The target was an OsmC-like protein from Desulfitobacteriaceae: MQKVSGLWQGGKKVSLSLNPDRKIVIDENGPKATDLVLAGLVGCSSGVFTMLCEKMRVDIHGLKVTAEAERATEPPKLFTKISLIYHIDVDKNLENKVISAIKLSKKYCTVYNILDQSTEISVFCYINGVSIEYDEK

The starting minibinder was: YSRRQALILARWLFEADAPDFYGDSPAQWDDFLDMMFEDMTEEEQQEWLEDVYQDMVADGEEEILNN

Predicted starting complex, target first:
Amino acid sequence: MQKVSGLWQGGKKVSLSLNPDRKIVIDENGPKATDLVLAGLVGCSSGVFTMLCEKMRVDIHGLKVTAEAERATEPPKLFTKISLIYHIDVDKNLENKVISAIKLSKKYCTVYNILDQSTEISVFCYINGVSIEYDEK
Amino acid sequence: YSRRQALILARWLFEADAPDFYGDSPAQWDDFLDMMFEDMTEEEQQEWLEDVYQDMVADGEEEILNN
Repeated sequence: MQKVSGLWQGGKKVSLSLNPDRKIVIDENGPKATDLVLAGLVGCSSGVFTMLCEKMRVDIHGLKVTAEAERATEPPKLFTKISLIYHIDVDKNLENKVISAIKLSKKYCTVYNILDQSTEISVFCYINGVSIEYDEK
Repeated sequence: YSRRQALILARWLFEADAPDFYGDSPAQWDDFLDMMFEDMTEEEQQEWLEDVYQDMVADGEEEILNN
């Protein structure tokens, strides 16, 4: 059983208790709840991708994963589109294996697949600063 | 390496950290391996399989592949 609890502490302040016994506070100065949805996507995507690279013997030198979301103007202002952007530093001869790892990451990332059921997610990949297009089939 | 051997090696390597994460049936593992190898040349695939086999040997579990 995976569990997250929120304790309201007055005003706009909510203290979230996470496993393994860590806290995140939502308040005027802290993250918005919608930021945590995007953080979950980035964290899950990064974790699955790096595990795949390790098992595939793809030695990456750097990784930055960013999620950017567009929102509807009308309440409840749902995410209408999310861009998930990988910036990867890796030897050029490993580019094809990185592409495989991204494709597998999309298939096996829990948060990606949850969000993808209701929100358009576009994945972009930059290897050593160069935009890479790939055909997901 | 044969397709049967490749599936055994891949499953051995990945299941150590994530049992059933990629699937619990031969067909699901077959799909997983196809996706992983899609953008690899045959030479790259064989090199990876050899590396995994050497990890299996280092762990003393190479009999799994021969059964």

All structures and binding effects described here were computed, and none was measured.

The first step, L13D, was predicted to be very harmful. In the parent, meaning the best design so far, Leu13 on the binder's first helix lay against target Lys55. Aspartate might seem a natural partner for lysine, but lysine also has a long hydrocarbon stem, which leucine probably suited better. The variant could not be placed reliably on the target.

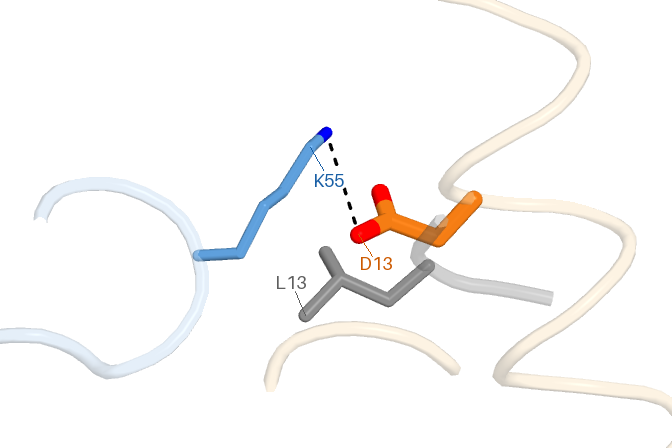
L13D beside target Lys55, with the old side chain gray, the new one orange and the target in blue. Here and below, any dashes link polar atoms that lie close in one sampled model; the text goes by what most predictions agree on, which may be fewer bonds.

Next came F14D with F32M, and predicted binding was sharply reduced. Binder Phe14 had rested on target Met51 and Lys55, while Phe32, on the binder's second helix, covered target Leu52, Leu104 and Tyr108. Removing both rings plausibly cost much nonpolar packing, though no dependable complex emerged and the blame could not be divided.

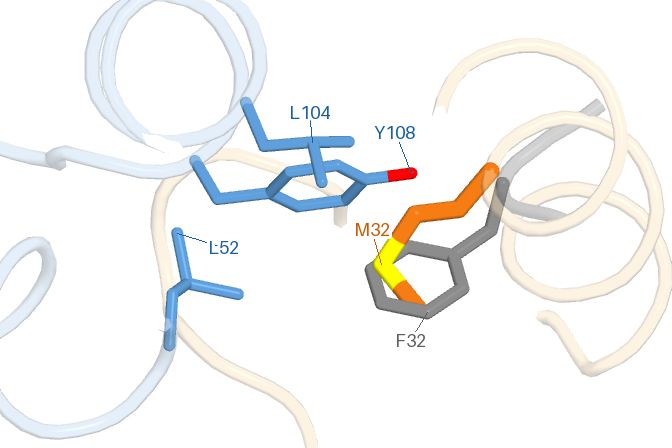
F32M laid onto the parent's pose, with target Leu52, Leu104 and Tyr108.

The pair M35D and D39W was computed to be unfavorable. Binder Met35 had touched target Lys103, Leu104 and Lys107, and binder Asp39 had made hydrogen bonds to target Asn96 and Ser100 and a salt bridge to Lys103. With the new arrangement uncertain, either the charge near a leucine or the bulky ring among polar groups could have been responsible.

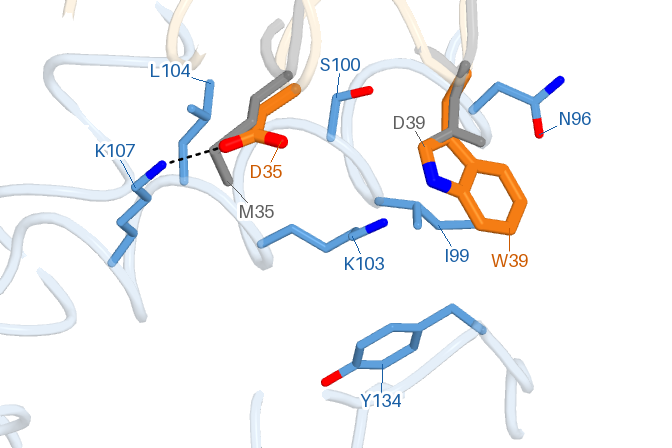
M35D and D39W near target Asn96, Ser100, Lys103, Leu104 and Lys107.

A variant carrying F32D and D39E was expected to be a weaker binder. Glutamate kept the negative charge at binder position 39, whereas Asp32 replaced the ring that had covered target Leu52, Leu104 and Tyr108. Chemistry made F32D the likelier culprit, but this step neither separated the swaps nor gave a trustworthy structure.

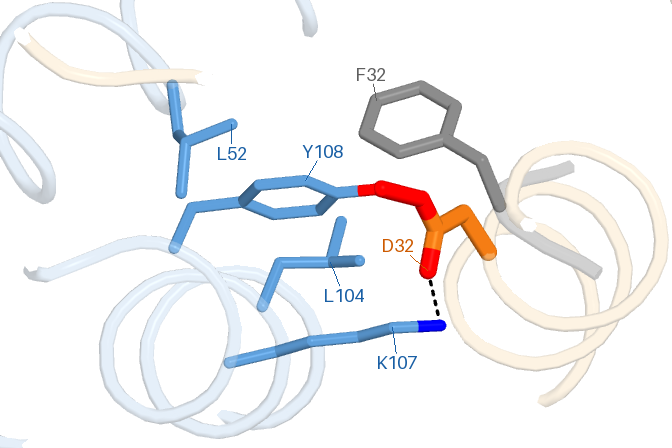
F32D with target Leu52, Leu104, Lys107 and Tyr108.

With F14Y alone, predicted binding was greatly reduced. Tyrosine added only a hydroxyl to the ring that had lain against target Met51 and Lys55. Perhaps that group lacked room or a hydrogen-bonding partner, although the model was too uncertain to show a cause.

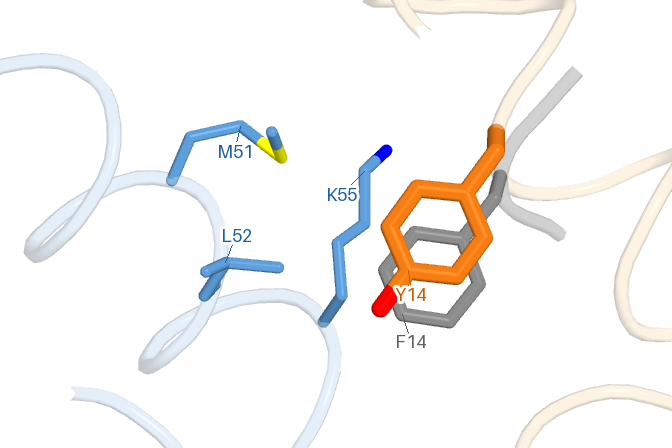
F14Y among target Met51, Leu52 and Lys55.

The swap W48S, on the binder's third helix, was computed to be strongly unfavorable. Trp48 had done two jobs, hydrogen bonding to the backbone of target Lys55 and leaning on target Met56. Serine was presumably too short for either, and no convincing binding mode remained.

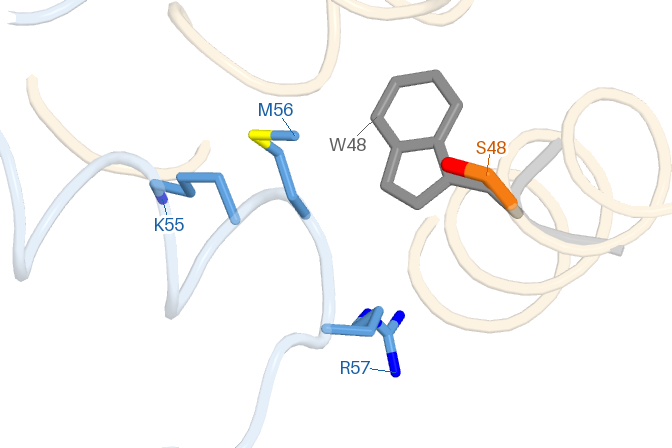
W48S overlaid on the parent's pose, with target Lys55, Met56 and Arg57.

Combining E38Y with W48M was predicted to be very harmful. Tyrosine lacked the charge for binder Glu38's salt bridge to target Lys103, and methionine, though nonpolar, could not donate Trp48's hydrogen bond to the target backbone. Both losses may have mattered, and the variant's placement was unresolved.

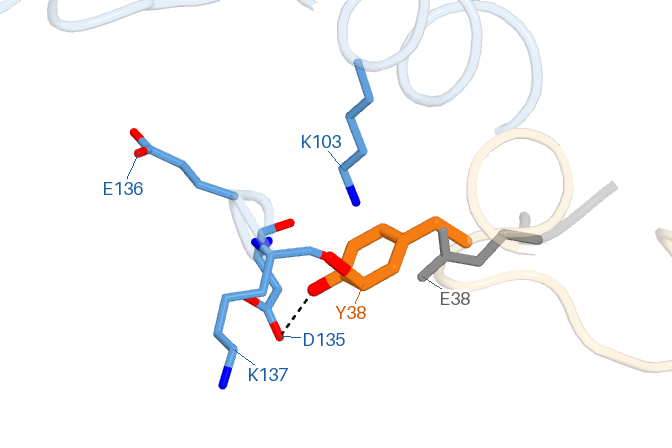
E38Y near target Lys103, Asp135, Glu136 and Lys137.

The V52R variant was expected to be a much weaker binder. Binder Val52 had only grazed target Arg57, so lost contact hardly explained so large an effect. Repulsion between the arginines or a disturbed third helix was conceivable, but there was no reliable complex to check. The starting design was still the parent.

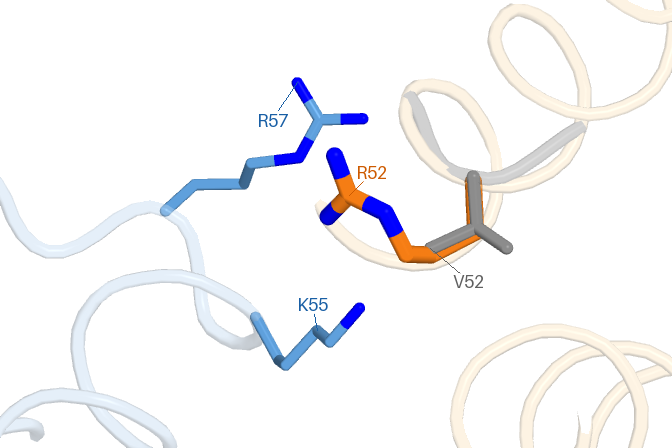
V52R superimposed on the parent's pose, with target Lys55 and Arg57.

The next step made the loop swap D24M, and predicted binding was improved. Binder Asp24 had no lasting contact with the target, whereas Met24 settled against target Tyr108. A flexible, sulfur-containing chain suits an aromatic ring, which probably contributed. Elsewhere, binder Phe14 reached target Leu52, and binder Ala18 reached target Met51. This design became the parent.

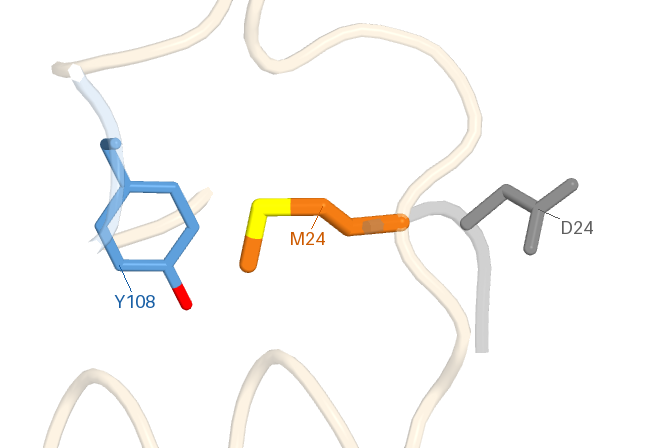
D24M beside target Tyr108.

Together, D17W and D39Y were computed to be unfavorable. Binder Trp17 lay on target Lys55 where aspartate had formed a salt bridge. Binder Tyr39 touched target Asn96 and Ile99, giving up the old hydrogen bonds and the bridge to Lys103. Binder Leu13 also lost a backbone hydrogen bond to target Lys55. New polar links, from binder Met35 to target Ser100 and binder Glu44 to target Lys97, apparently did not compensate.

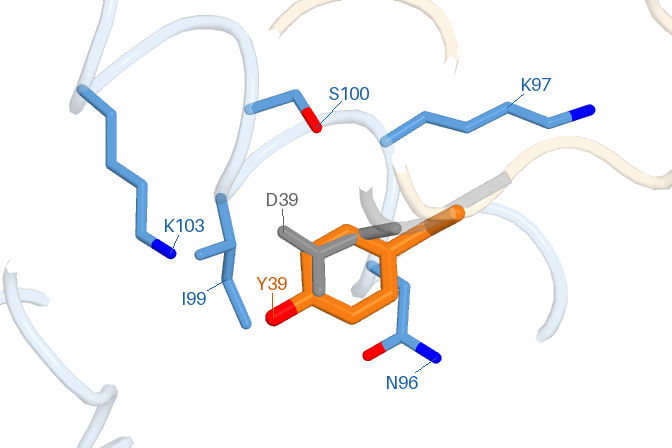
D39Y with target Asn96, Ile99, Ser100 and Lys103.

Predicted binding was reduced by E38D with D39V. The shorter Asp38 no longer held target Lys103, and Val39 rested on target Asn96 and Ser100 without hydrogen bonds. Losing both salt bridges to Lys103 may have outweighed the gains elsewhere, which included a bridge from binder Asp51 to target Arg57.

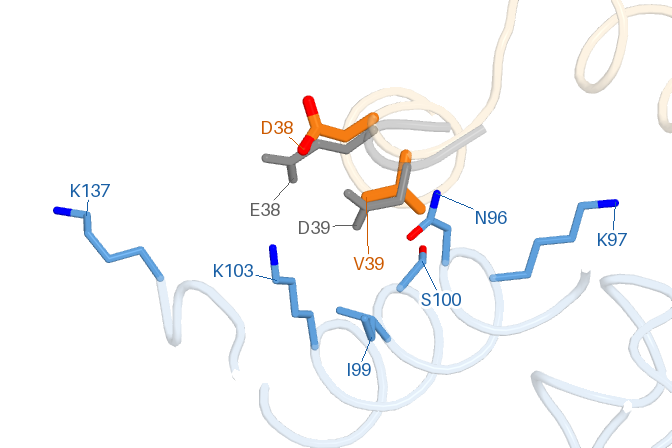
E38D and D39V near target Asn96, Ser100 and Lys103.

The step pairing L13K with F14L gave what was expected to be a far weaker binder. In the parent, Leu13 and Phe14 both lay against target Lys55, with the ring also covering target Met51 and Leu52. Like charges may have repelled, or leucine may have filled the ring's space poorly; the uncertain structure could not say which.

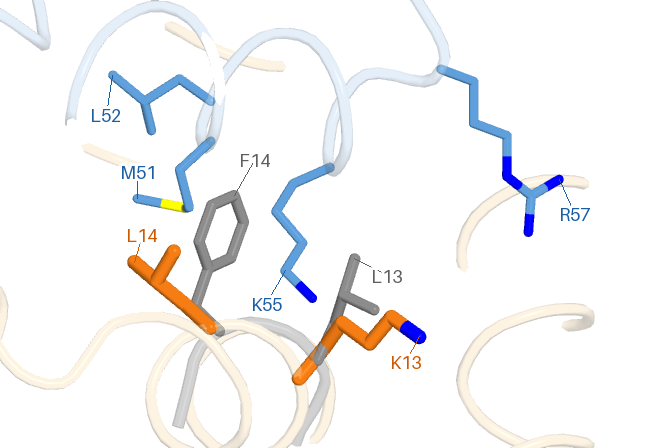
L13K and F14L with target Met51, Leu52, Lys55 and Arg57.

On its own, F14N was predicted to be severely harmful. A small polar amide was probably a poor substitute for a ring against target Met51, Leu52 and Lys55, and the binder found no well-defined position. Taken with F14Y, this suggested that the site favored the particular shape and nonpolar surface of phenylalanine.

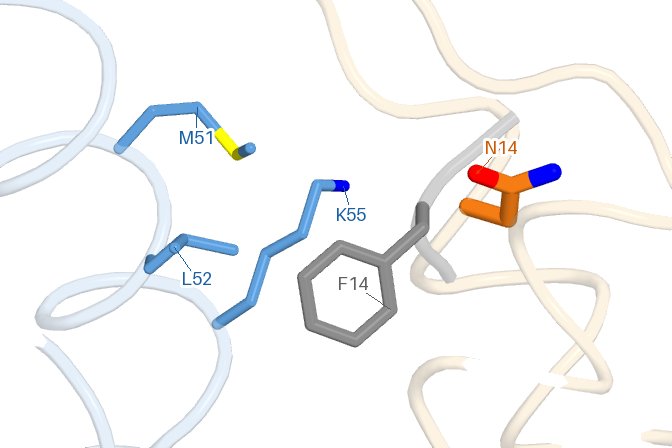
F14N among target Met51, Leu52 and Lys55.

After A18W, predicted binding was essentially unchanged. Binder Ala18 had touched target Met51, and tryptophan extended that contact to Val48. The loop seemed to have room for a large ring, but the extra contact brought no clear benefit, so the parent kept alanine.

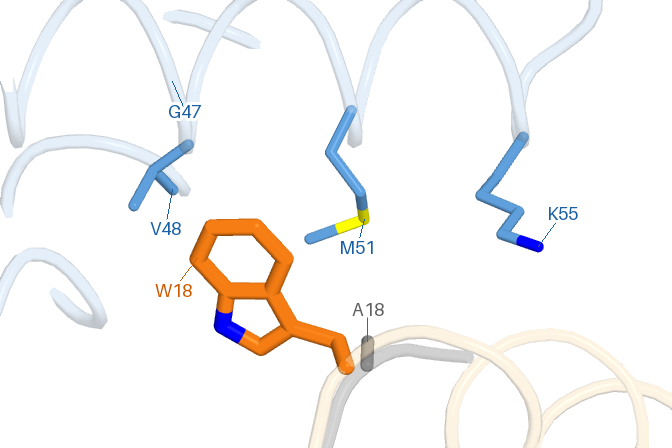
A18W near target Gly47, Val48, Met51 and Lys55.

Then F32D was tried alone and computed to be highly unfavorable. No credible complex was obtained, and this time the loss belonged to a single swap. Target Leu52, Leu104 and Tyr108 had offered the ring a largely nonpolar bed, where burying a carboxylate would likely be costly.

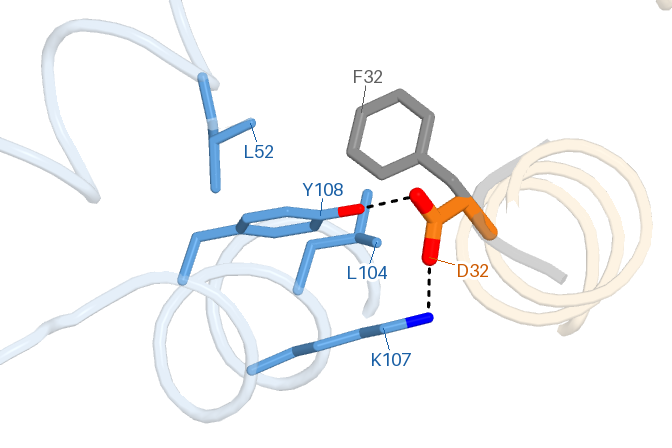
F32D beside target Leu52, Leu104, Lys107 and Tyr108.

The swap D39G was predicted to be helpful. Glycine gave up aspartate's contacts with target Asn96 and Lys103 and bonded to Ser100 through the backbone. Binder Met35 gained a backbone hydrogen bond to the same serine, binder Met40 reached target Met56, and binder Glu44 formed a salt bridge with target Lys97, although binder Phe14 left target Leu52. Removing the side chain may have let the second helix seat better. Gly39 joined Met24 in the parent.

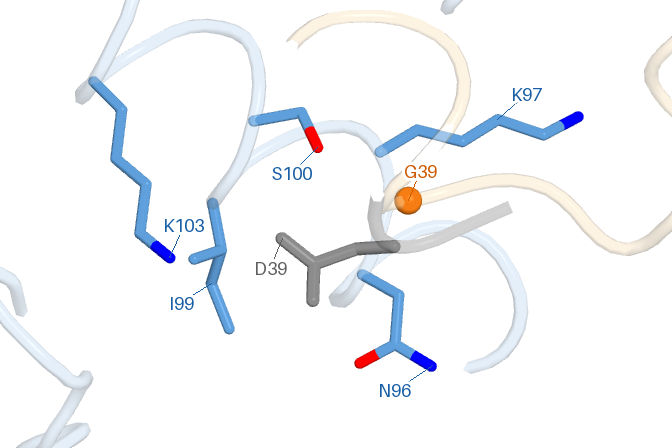
D39G with target Asn96, Lys97, Ser100 and Lys103.

With D20I and M35I, the design was expected to be a stronger binder. Binder Asp20 had lacked a steady partner, while Ile20 covered target Val48 and Met51. Binder Ile35 kept methionine's contacts with target Ser100, Lys103 and Leu104, but not Lys107. Binder Phe14 shifted from target Met51 to Leu52, and binder Met40 left target Met56. Target Lys55 traded its salt bridge with binder Asp17 for a backbone hydrogen bond with binder Ala16. The new nonpolar contact was a plausible cause, but neither swap was tested alone. Both were kept.

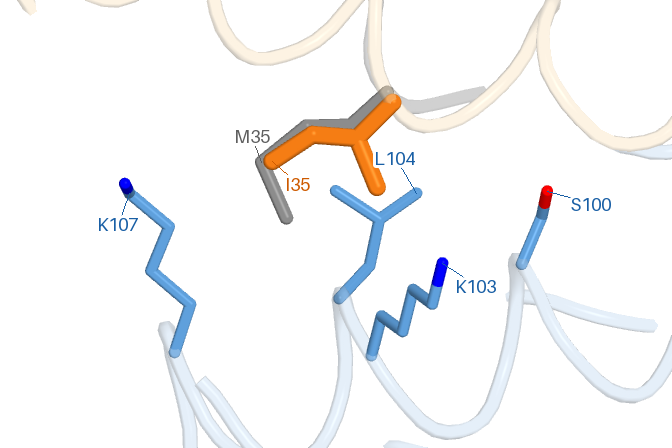
M35I with target Ser100, Lys103, Leu104 and Lys107.

The best design overall carried D20I, D24M, M35I and D39G. Its interface was modelled with confidence, and it was expected to be a much stronger binder than the start. Its sequence was: YSRRQALILARWLFEADAPIFYGMSPAQWDDFLDIMFEGMTEEEQQEWLEDVYQDMVADGEEEILNN

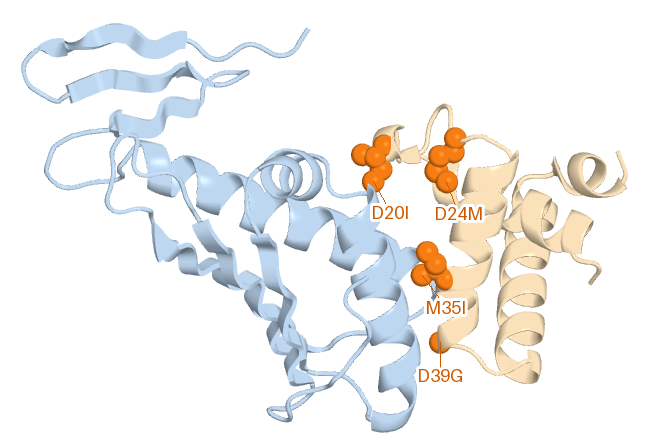
The final complex, with the target pale blue, the binder pale orange and side chains that differ from the start as orange spheres.

So what did this target want from a binder? The predictions favored a nonpolar core of contacts: binder Leu13 and Phe14 against target Lys55 and its neighbors, binder Phe32 over target Leu52, Leu104 and Tyr108, and binder Trp48 on target Met56 with a hydrogen bond to the adjacent backbone. Around that core, they favored nonpolar loop residues, with methionine at binder position 24 reaching target Tyr108. Isoleucines at loop position 20 and helix position 35 were favored as a pair.

At binder position 39, the predictions preferred glycine, even at the price of a salt bridge, although larger replacements were only tried alongside other swaps. More tentatively, they supported keeping binder Glu38 opposite target Lys103. They argued against charge at binder positions 13 and 32, polar groups at 14, loss of the tryptophan at 48, and arginine at 52 beside target Arg57.